# Nanobody edits against a MobA/VirD2-like nuclease domain from Enterobacterales, trial by trial

Target, MobA/VirD2-like nuclease domain-containing protein (possibly one domain of it): MKGMQKIKRGKSFAGVAQYALKPGAHHKCDPVVIGGNMLGDSALELVAEFDRSKQLRPDVQKPIWHNSLRLPQGESLTNEQWKRIADDYMKRMGFGDTHLRCYVLHDDQAGQHIHIIVVV

Starting binder, a 118-residue nanobody: QVQLVESGGGLVRPGGSLRLSCAASGSEHEFFMRGWYRQAPGKQRELVARIFGVDIINYADSVKGRFTISRDNAKNAVYLQMNSLKPEDTAVYYCNAGDFFGDGWDYWGQGTQVTVSS

The predicted pose of the binder on its target:
């Protein structure tokens, strides 16, 4: 089903970030970080940022939540529109401002979608 | 069970106006995404207008400046105000509702005919 949540089982942050930012042969352009509250815009930078945050509370387990939001085929939005949608979605899902998150935009033959990666 | 019911279609002369309404029933769920599509005979169905959340709106180029989508969450309804209608706007108009998550985001109405003819 279009728009269905995609939950990644047993994934590390590094695995999810690398998956979301991996270039694909079917993409119009490379995946790009368009929003969130993390500073990195590559998988390596995001992983480093996550690792630094984990060192602050090493005894606390921080599960990774991953979802993708897909537009119907033939539709598109600007990066700013996507950022506003993802921010609103995070509020609807009940995530607070302090949960680390990044939004990665994909544009492939099935249409545009974003990956929302959240450190719970 | 969710049902979308369109109304407001009809026959109108070029330059006229119509207002389409779409009511959602069978759920108190507020859909994040609401939209209008149309399909003329022999053509593929195309997006007319879509609204995400409160105020993020996307229009087809062919209707910009003439059509306005709006929603009323208290009534669980979405509207399409169609002004300056042209013969090429003749089509069956479908409303659409969904969310970006779960199985329920892709609901469609039965359609309402709009005919623009002199």

The site on the target combines several kinds of surface. Two helices contribute Gln5 and Lys6 from one stretch and Gln81, Arg84, Ile85, Asp88, Tyr89, Arg92 and Met93 from another. A strand adds Trp65, Asn67, Ser68, Leu69 and Arg70, and loops supply Lys2, Gly3, Leu71, Pro72, Glu75, Ser76 and Leu77. So there are greasy patches, a positive charge at Arg84 and Arg92, and a negative one at Glu75 and Asp88.

The nanobody meets this surface with its three variable loops, CDR1 to CDR3, plus a few framework residues. Its residues are counted straight along the chain, not by an antibody numbering scheme. Every structure and every effect below is computed, the effects being read from how a structure prediction model rates the interface; nothing was measured. Each trial altered the best design so far, called the parent.

## Trial 1: G53Y

For the G53Y variant, the predicted strength of binding grew, and it became the new parent. Gly53 sits in CDR2 of the binder and made only slight contact with the target's Asp88. Tyr53 formed side-chain hydrogen bonds to the backbone of the target's Ile85 and Tyr89, and lay against Asp88 and Arg92. Nearby, the binder's Val54 gained contact with Asp88 while Phe32 lost it. The likely reason is that tyrosine brings both an aromatic ring and a polar hydroxyl to a spot where glycine had no side chain to offer.

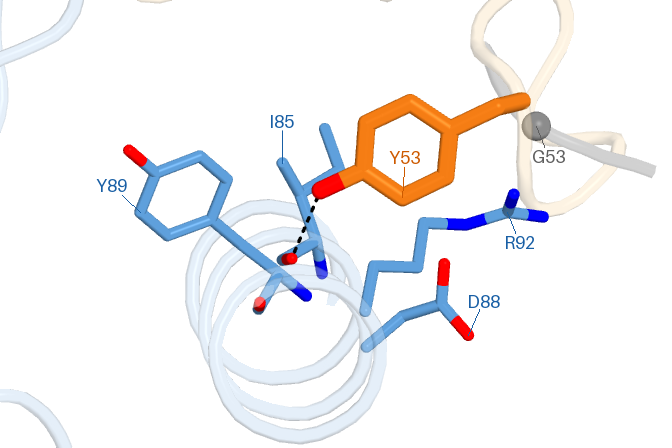
Close-up of G53Y, with the old side chain in gray, the new one in orange and the target's Ile85, Asp88, Tyr89 and Arg92 in blue. Dashes in these pictures mark polar contacts in a single prediction; only those that persist from model to model count as bonds in the text.

## Trial 2: R50P

For R50P, the model expected binding to fall sharply, so the parent stayed. Arg50, also in CDR2, held a salt bridge with the target's Glu75. With proline there, the model did not settle on a binding arrangement it trusted, so there are no new contacts to compare. Proline has no charge to pair with Glu75, and losing that attraction probably accounts for at least part of the drop.

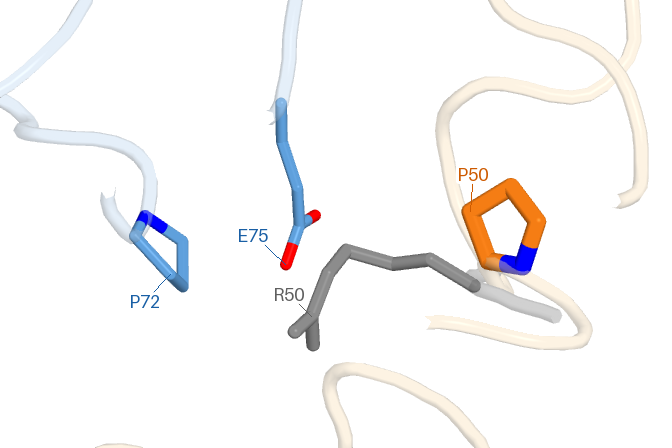
Close-up of R50P, the variant laid onto the earlier design's pose, with the target's Pro72 and Glu75.

## Trial 3: F101P

Versus the parent, F101P was predicted to bind about equally well, and it was not carried forward. Phe101 is in CDR3 and rested against the target's Lys6. Pro101 made only light contact with Asn67 and Ser68 instead. Elsewhere, the binder's Phe32 picked up Leu69 and let go of Arg92. Perhaps the ring at 101 was adding little in this parent, since giving it up cost next to nothing in the prediction.

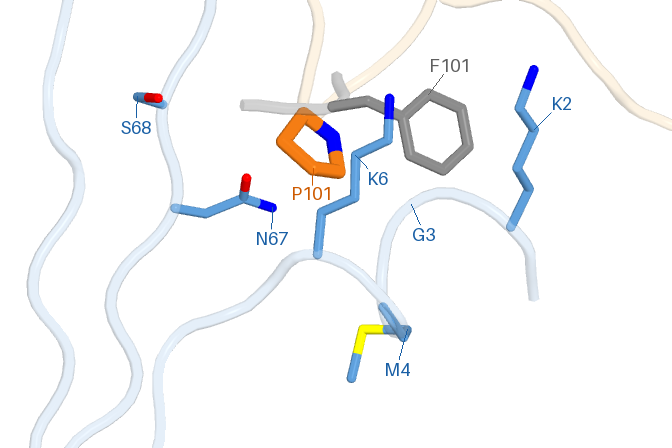
Close-up of F101P, with the target's Lys2, Gly3, Met4, Lys6, Asn67 and Ser68.

## Trial 4: V54G, I56V and D106E

The predicted binding of the V54G, I56V and D106E variant outperformed the parent's, and all three edits were carried forward. In CDR2, Val54 had packed against the target's Ile85 and Asp88; Gly54 instead made hydrogen bonds from its own backbone to Arg84 and Asp88. Val56 kept the contacts of Ile56 with Gln81, Arg84 and Ile85. In CDR3, Asp106 had no lasting contact, and Glu106 only grazed Pro72.

Around them, Tyr53 gained Ile85 and Phe32 exchanged Arg92 for Leu69, but Phe100 lost Ile85 and the binder's Arg71 now sat near the equally positive Arg92. Glycine's small size may have let the backbone come close enough for those hydrogen bonds. Still, the edits came together, and the gain can't be assigned to any one of them.

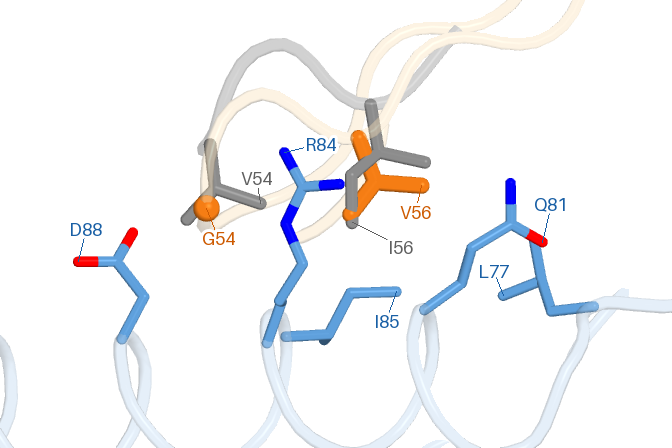
Close-up of I56V and V54G, with the target's Leu77, Gln81, Arg84, Ile85 and Asp88.

## Trial 5: E106S

For the E106S variant, the predicted strength of binding shrank by a large margin, and the parent stayed. Glu106 had only grazed the target's Pro72, and Ser106 had no lasting contact at all. The other changes were in CDR2: Tyr53 lost Ile85 and Tyr89, and Gly54 lost its backbone hydrogen bond to Asp88. Phe32 gained Ile85. Such a small direct contact at 106 doesn't explain so large a drop, and the contacts don't show how the edit would disturb CDR2.

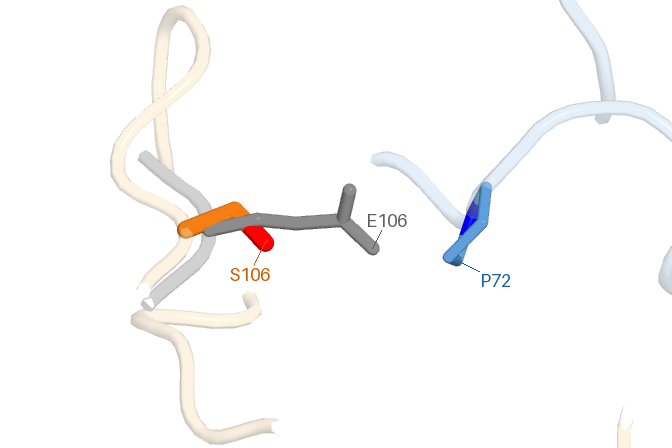
Close-up of E106S, with the target's Pro72.

## Trial 6: G54D

For G54D, the model expected binding to fall steeply, so the edit was dropped. Gly54 had been giving backbone hydrogen bonds to the target's Arg84 and Asp88. With aspartate in its place, no trustworthy arrangement emerged. A plausible reason is charge: Asp54 would put a negative side chain close to the target's own negative Asp88.

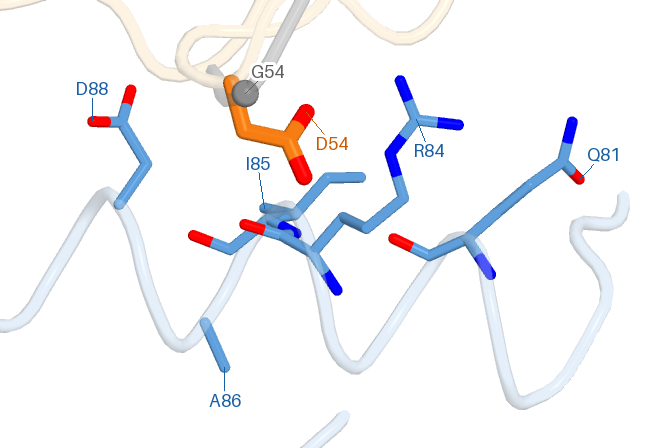
Close-up of G54D, the variant laid onto the earlier design's pose, with the target's Gln81, Arg84, Ile85, Ala86 and Asp88.

## Trial 7: F52V

Versus the parent, F52V was predicted to bind far worse, and the parent stayed. Phe52 in CDR2 filled a greasy patch made by the target's Leu71, Leu77 and Ile85. For Val52 the model again reached no dependable placement. Valine is greasy too, but much smaller and without a ring, so it probably covers too little of that patch.

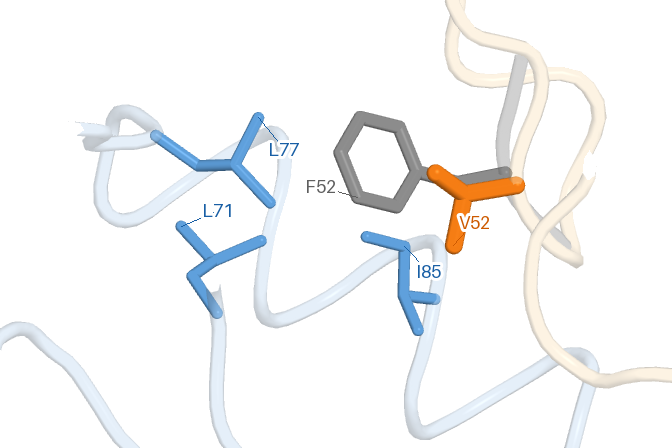
Close-up of F52V, with the target's Leu71, Leu77 and Ile85.

## Trial 8: F32V, D55T and F100I

The predicted binding of the F32V, D55T and F100I variant fell far below the parent's, and none of the edits was kept. In CDR1, Phe32 had packed against the target's Leu69, while Val32 held on to nothing. In CDR2, Asp55 had made slight contact with Arg84, and Thr55 formed a hydrogen bond to Asp88. In CDR3, Phe100 had covered Leu69, Tyr89 and Met93; Ile100 covered Asn67, Leu69 and Tyr89.

The whole binder also shifted. Met33 came off Pro72, Leu47 off Glu75 and Tyr53 off Ile85. Losing two aromatic rings may have loosened the fit, but this trial can't say which edit did the damage.

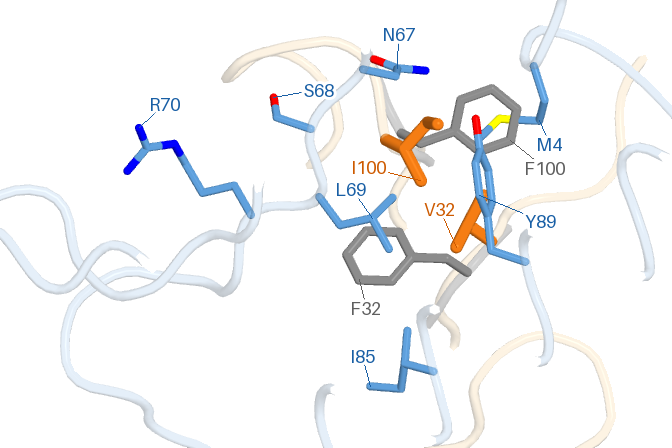
Close-up of F100I and F32V, with the target's Met4, Asn67, Ser68, Leu69, Arg70, Ile85 and Tyr89.

## Trial 9: Y53K

For the Y53K variant, the predicted strength of binding shrank, and the parent stayed. Tyr53 had been in contact with the target's Ile85, Asp88, Tyr89 and Arg92. Lys53 kept only Arg92, a residue with the same positive charge. The binder shifted, Phe32 swapped Leu69 for Tyr89, and Gly54 lost its backbone hydrogen bond to Asp88. Repulsion between Lys53 and Arg92 is a reasonable explanation.

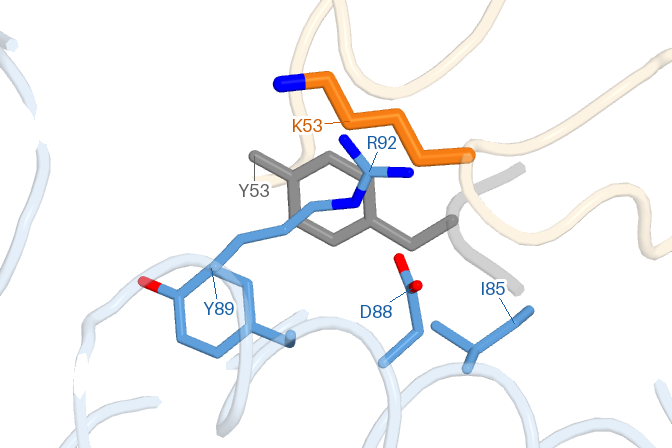
Close-up of Y53K, with the target's Ile85, Asp88, Tyr89 and Arg92.

## Trial 10: F52I, G54V and F100Y

For F52I, G54V and F100Y together, the model expected binding to fall by a wide margin, so the parent stayed. The edits touched Phe52 on its patch of Leu71, Leu77 and Ile85, Gly54 with its backbone hydrogen bonds to Arg84 and Asp88, and Phe100 against Leu69, Tyr89 and Met93. No reliable arrangement came out for any of the three. Ile52, like the valine of trial 7, lacks an aromatic ring, which makes it a fair suspect but not a proven one.

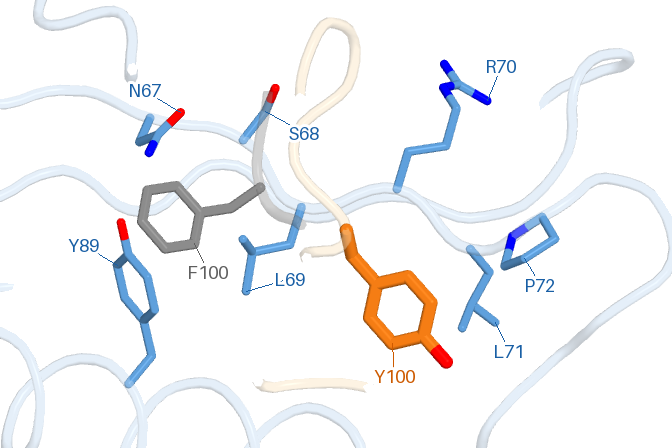
Close-up of F100Y, with the target's Asn67, Ser68, Leu69, Arg70, Leu71, Pro72 and Tyr89.

## Trial 11: F100E

Versus the parent, F100E was predicted to bind about equally well, and it was not carried forward. Phe100 had packed against the target's Leu69, Tyr89 and Met93. Glu100 touched those three lightly, along with Lys6, Asn67 and Ser68. Its negative charge near the positive Lys6 may have made up for the lost packing.

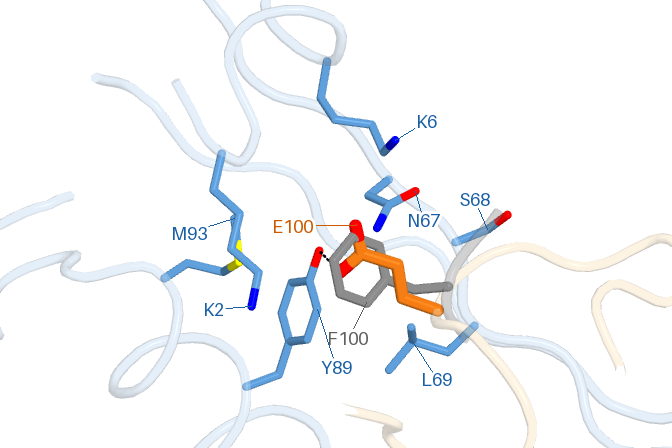
Close-up of F100E, with the target's Lys2, Lys6, Asn67, Ser68, Leu69, Tyr89 and Met93.

## Trial 12: F32I, Y53L and F100S

The predicted binding of the F32I, Y53L and F100S variant underperformed the parent's, and the parent stayed. Ile32 kept Leu69 and added Tyr89. Leu53 kept Asp88, Tyr89 and Arg92 but lost Ile85. Ser100 kept Leu69 alone, without Tyr89 or Met93. Elsewhere, the binder's Glu30 gained contact with Arg92, and Met33 lost Pro72. All three edits removed an aromatic ring, which may have thinned the packing, though their separate shares remain unknown.

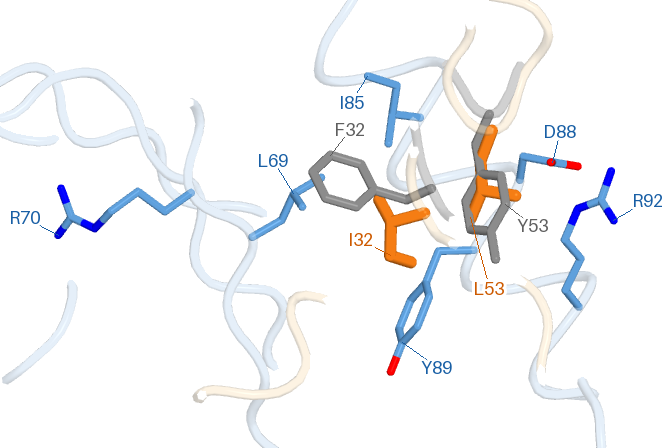
Close-up of Y53L and F32I, with the target's Leu69, Arg70, Ile85, Asp88, Tyr89 and Arg92.

## Trial 13: F100Q

For the F100Q variant, the predicted strength of binding grew, and it became the new parent. Phe100 had covered the target's Leu69, Tyr89 and Met93. Gln100 kept only Tyr89, but its backbone formed a hydrogen bond to Asn67. That new bond may be what outweighed the lost packing. Together with trial 11, the result suggests that this position doesn't depend on a greasy side chain.

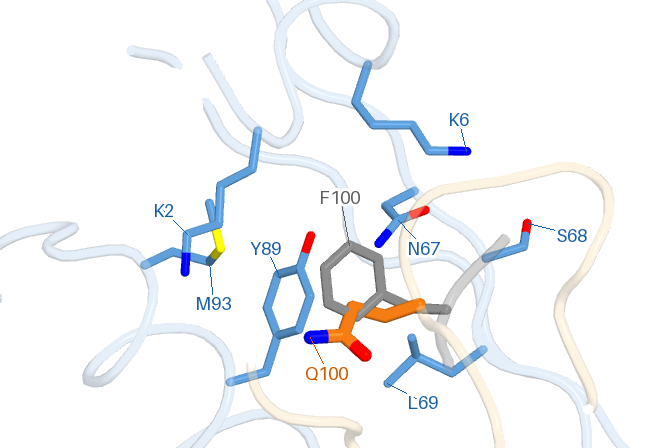
Close-up of F100Q, with the target's Lys2, Lys6, Asn67, Ser68, Leu69, Tyr89 and Met93.

## Trial 14: Y53R

For Y53R, the model expected binding to fall a long way, so the parent stayed. Arg53 lay against the target's Arg92, as Lys53 had, and lost Tyr53's contacts with Ile85, Asp88 and Tyr89. The backbone hydrogen bonds from Gly54 to Arg84 and Asp88, and from Gln100 to Asn67, vanished as well. Two positive charges side by side probably explain some of this, in line with the lysine result.

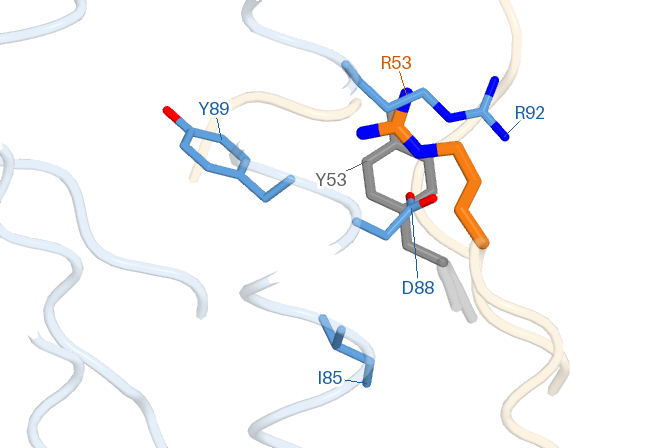
Close-up of Y53R, with the target's Ile85, Asp88, Tyr89 and Arg92.

## Trial 15: E28D, R50P and D55F

Versus the parent, the E28D, R50P and D55F variant was predicted to bind far worse, and nothing was kept. Glu28 in CDR1 had only brushed the target's Lys2, and Asp55 had only brushed Arg84, while Arg50 held its salt bridge with Glu75. The model found no placement it trusted for any of the new residues. R50P alone had been heavily penalized in trial 2, so losing that charge pair is probably involved here too; the other two edits can't be judged.

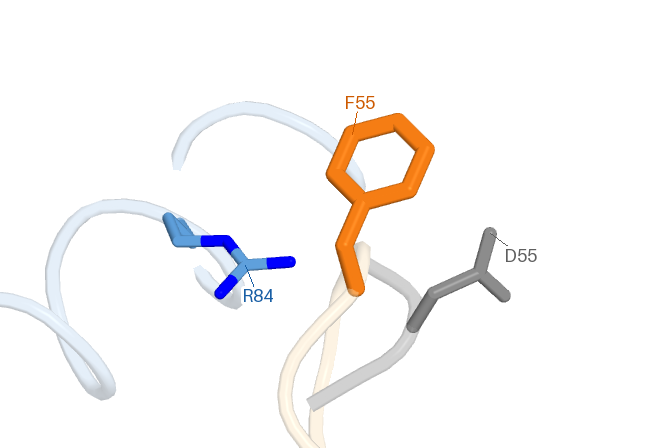
Close-up of D55F, the variant laid onto the earlier design's pose, with the target's Arg84.

## Trial 16: E30F, F52W and Y53E

The predicted binding of the E30F, F52W and Y53E variant fell far short of the parent's, and the parent stayed. Glu30 in CDR1 had a salt bridge with the target's Arg92; Phe30 packed against Arg92 and Met93 instead. Trp52 kept all three of Phe52's contacts. Glu53 took up a salt bridge with Arg92 and still touched Ile85, but lost Tyr89 and sat near Asp88. The binder's Arg34 also ended up near Arg92. Repulsion between Glu53 and Asp88 may have contributed, though the three edits can't be separated.

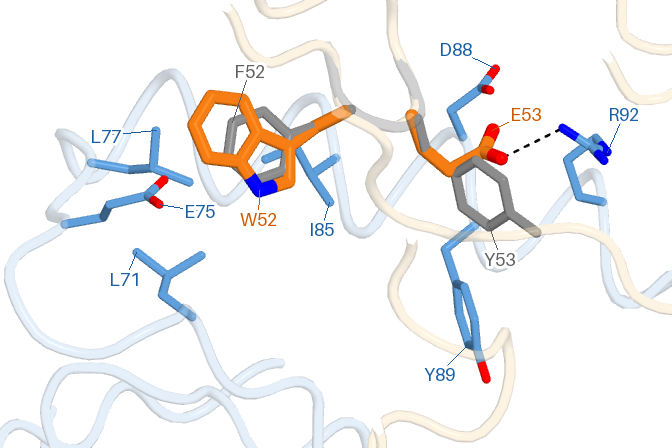
Close-up of Y53E and F52W, with the target's Leu71, Glu75, Leu77, Ile85, Asp88, Tyr89 and Arg92.

## The best design

The best design was the one from trial 13. It carries G53Y, V54G, I56V, F100Q and D106E, and its predicted binding is far better than the starting nanobody's.

Final binder: QVQLVESGGGLVRPGGSLRLSCAASGSEHEFFMRGWYRQAPGKQRELVARIFYGDVINYADSVKGRFTISRDNAKNAVYLQMNSLKPEDTAVYYCNAGDQFGDGWEYWGQGTQVTVSS

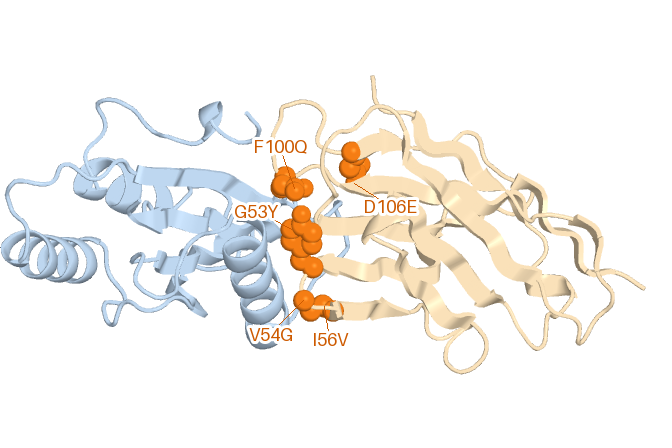
The whole final complex, with the target in pale blue, the binder in pale orange and the side chains that differ from the start as orange spheres.

## What this target wants from a binder

The predictions favor a CDR2 that does most of the work. Position 50 should be arginine, paired with the target's Glu75; proline failed there both alone and in a group. Position 52 wants a large aromatic side chain over Leu71, Leu77 and Ile85. Valine alone was heavily penalized, while isoleucine and tryptophan were only tried alongside other edits.

Position 53 favors tyrosine, which beat glycine, lysine and arginine in single edits. Positive charge is best avoided there because of Arg92. Leucine and glutamate also sat in losing designs, but never alone. Glycine suits position 54, where its backbone can reach Arg84 and Asp88, and aspartate should be avoided. Glycine's advantage over valine is less certain, since those two were only compared within groups, as were valine and isoleucine at 56.

In CDR3, position 100 favors glutamine, with phenylalanine and glutamate roughly level behind it. Position 101 tolerated proline in an early parent. Glutamate at 106 is worth keeping over serine, although the contacts don't say why. In CDR1, Glu30 pairs with Arg92 and Phe32 covers Leu69; both look useful, but neither was tested alone.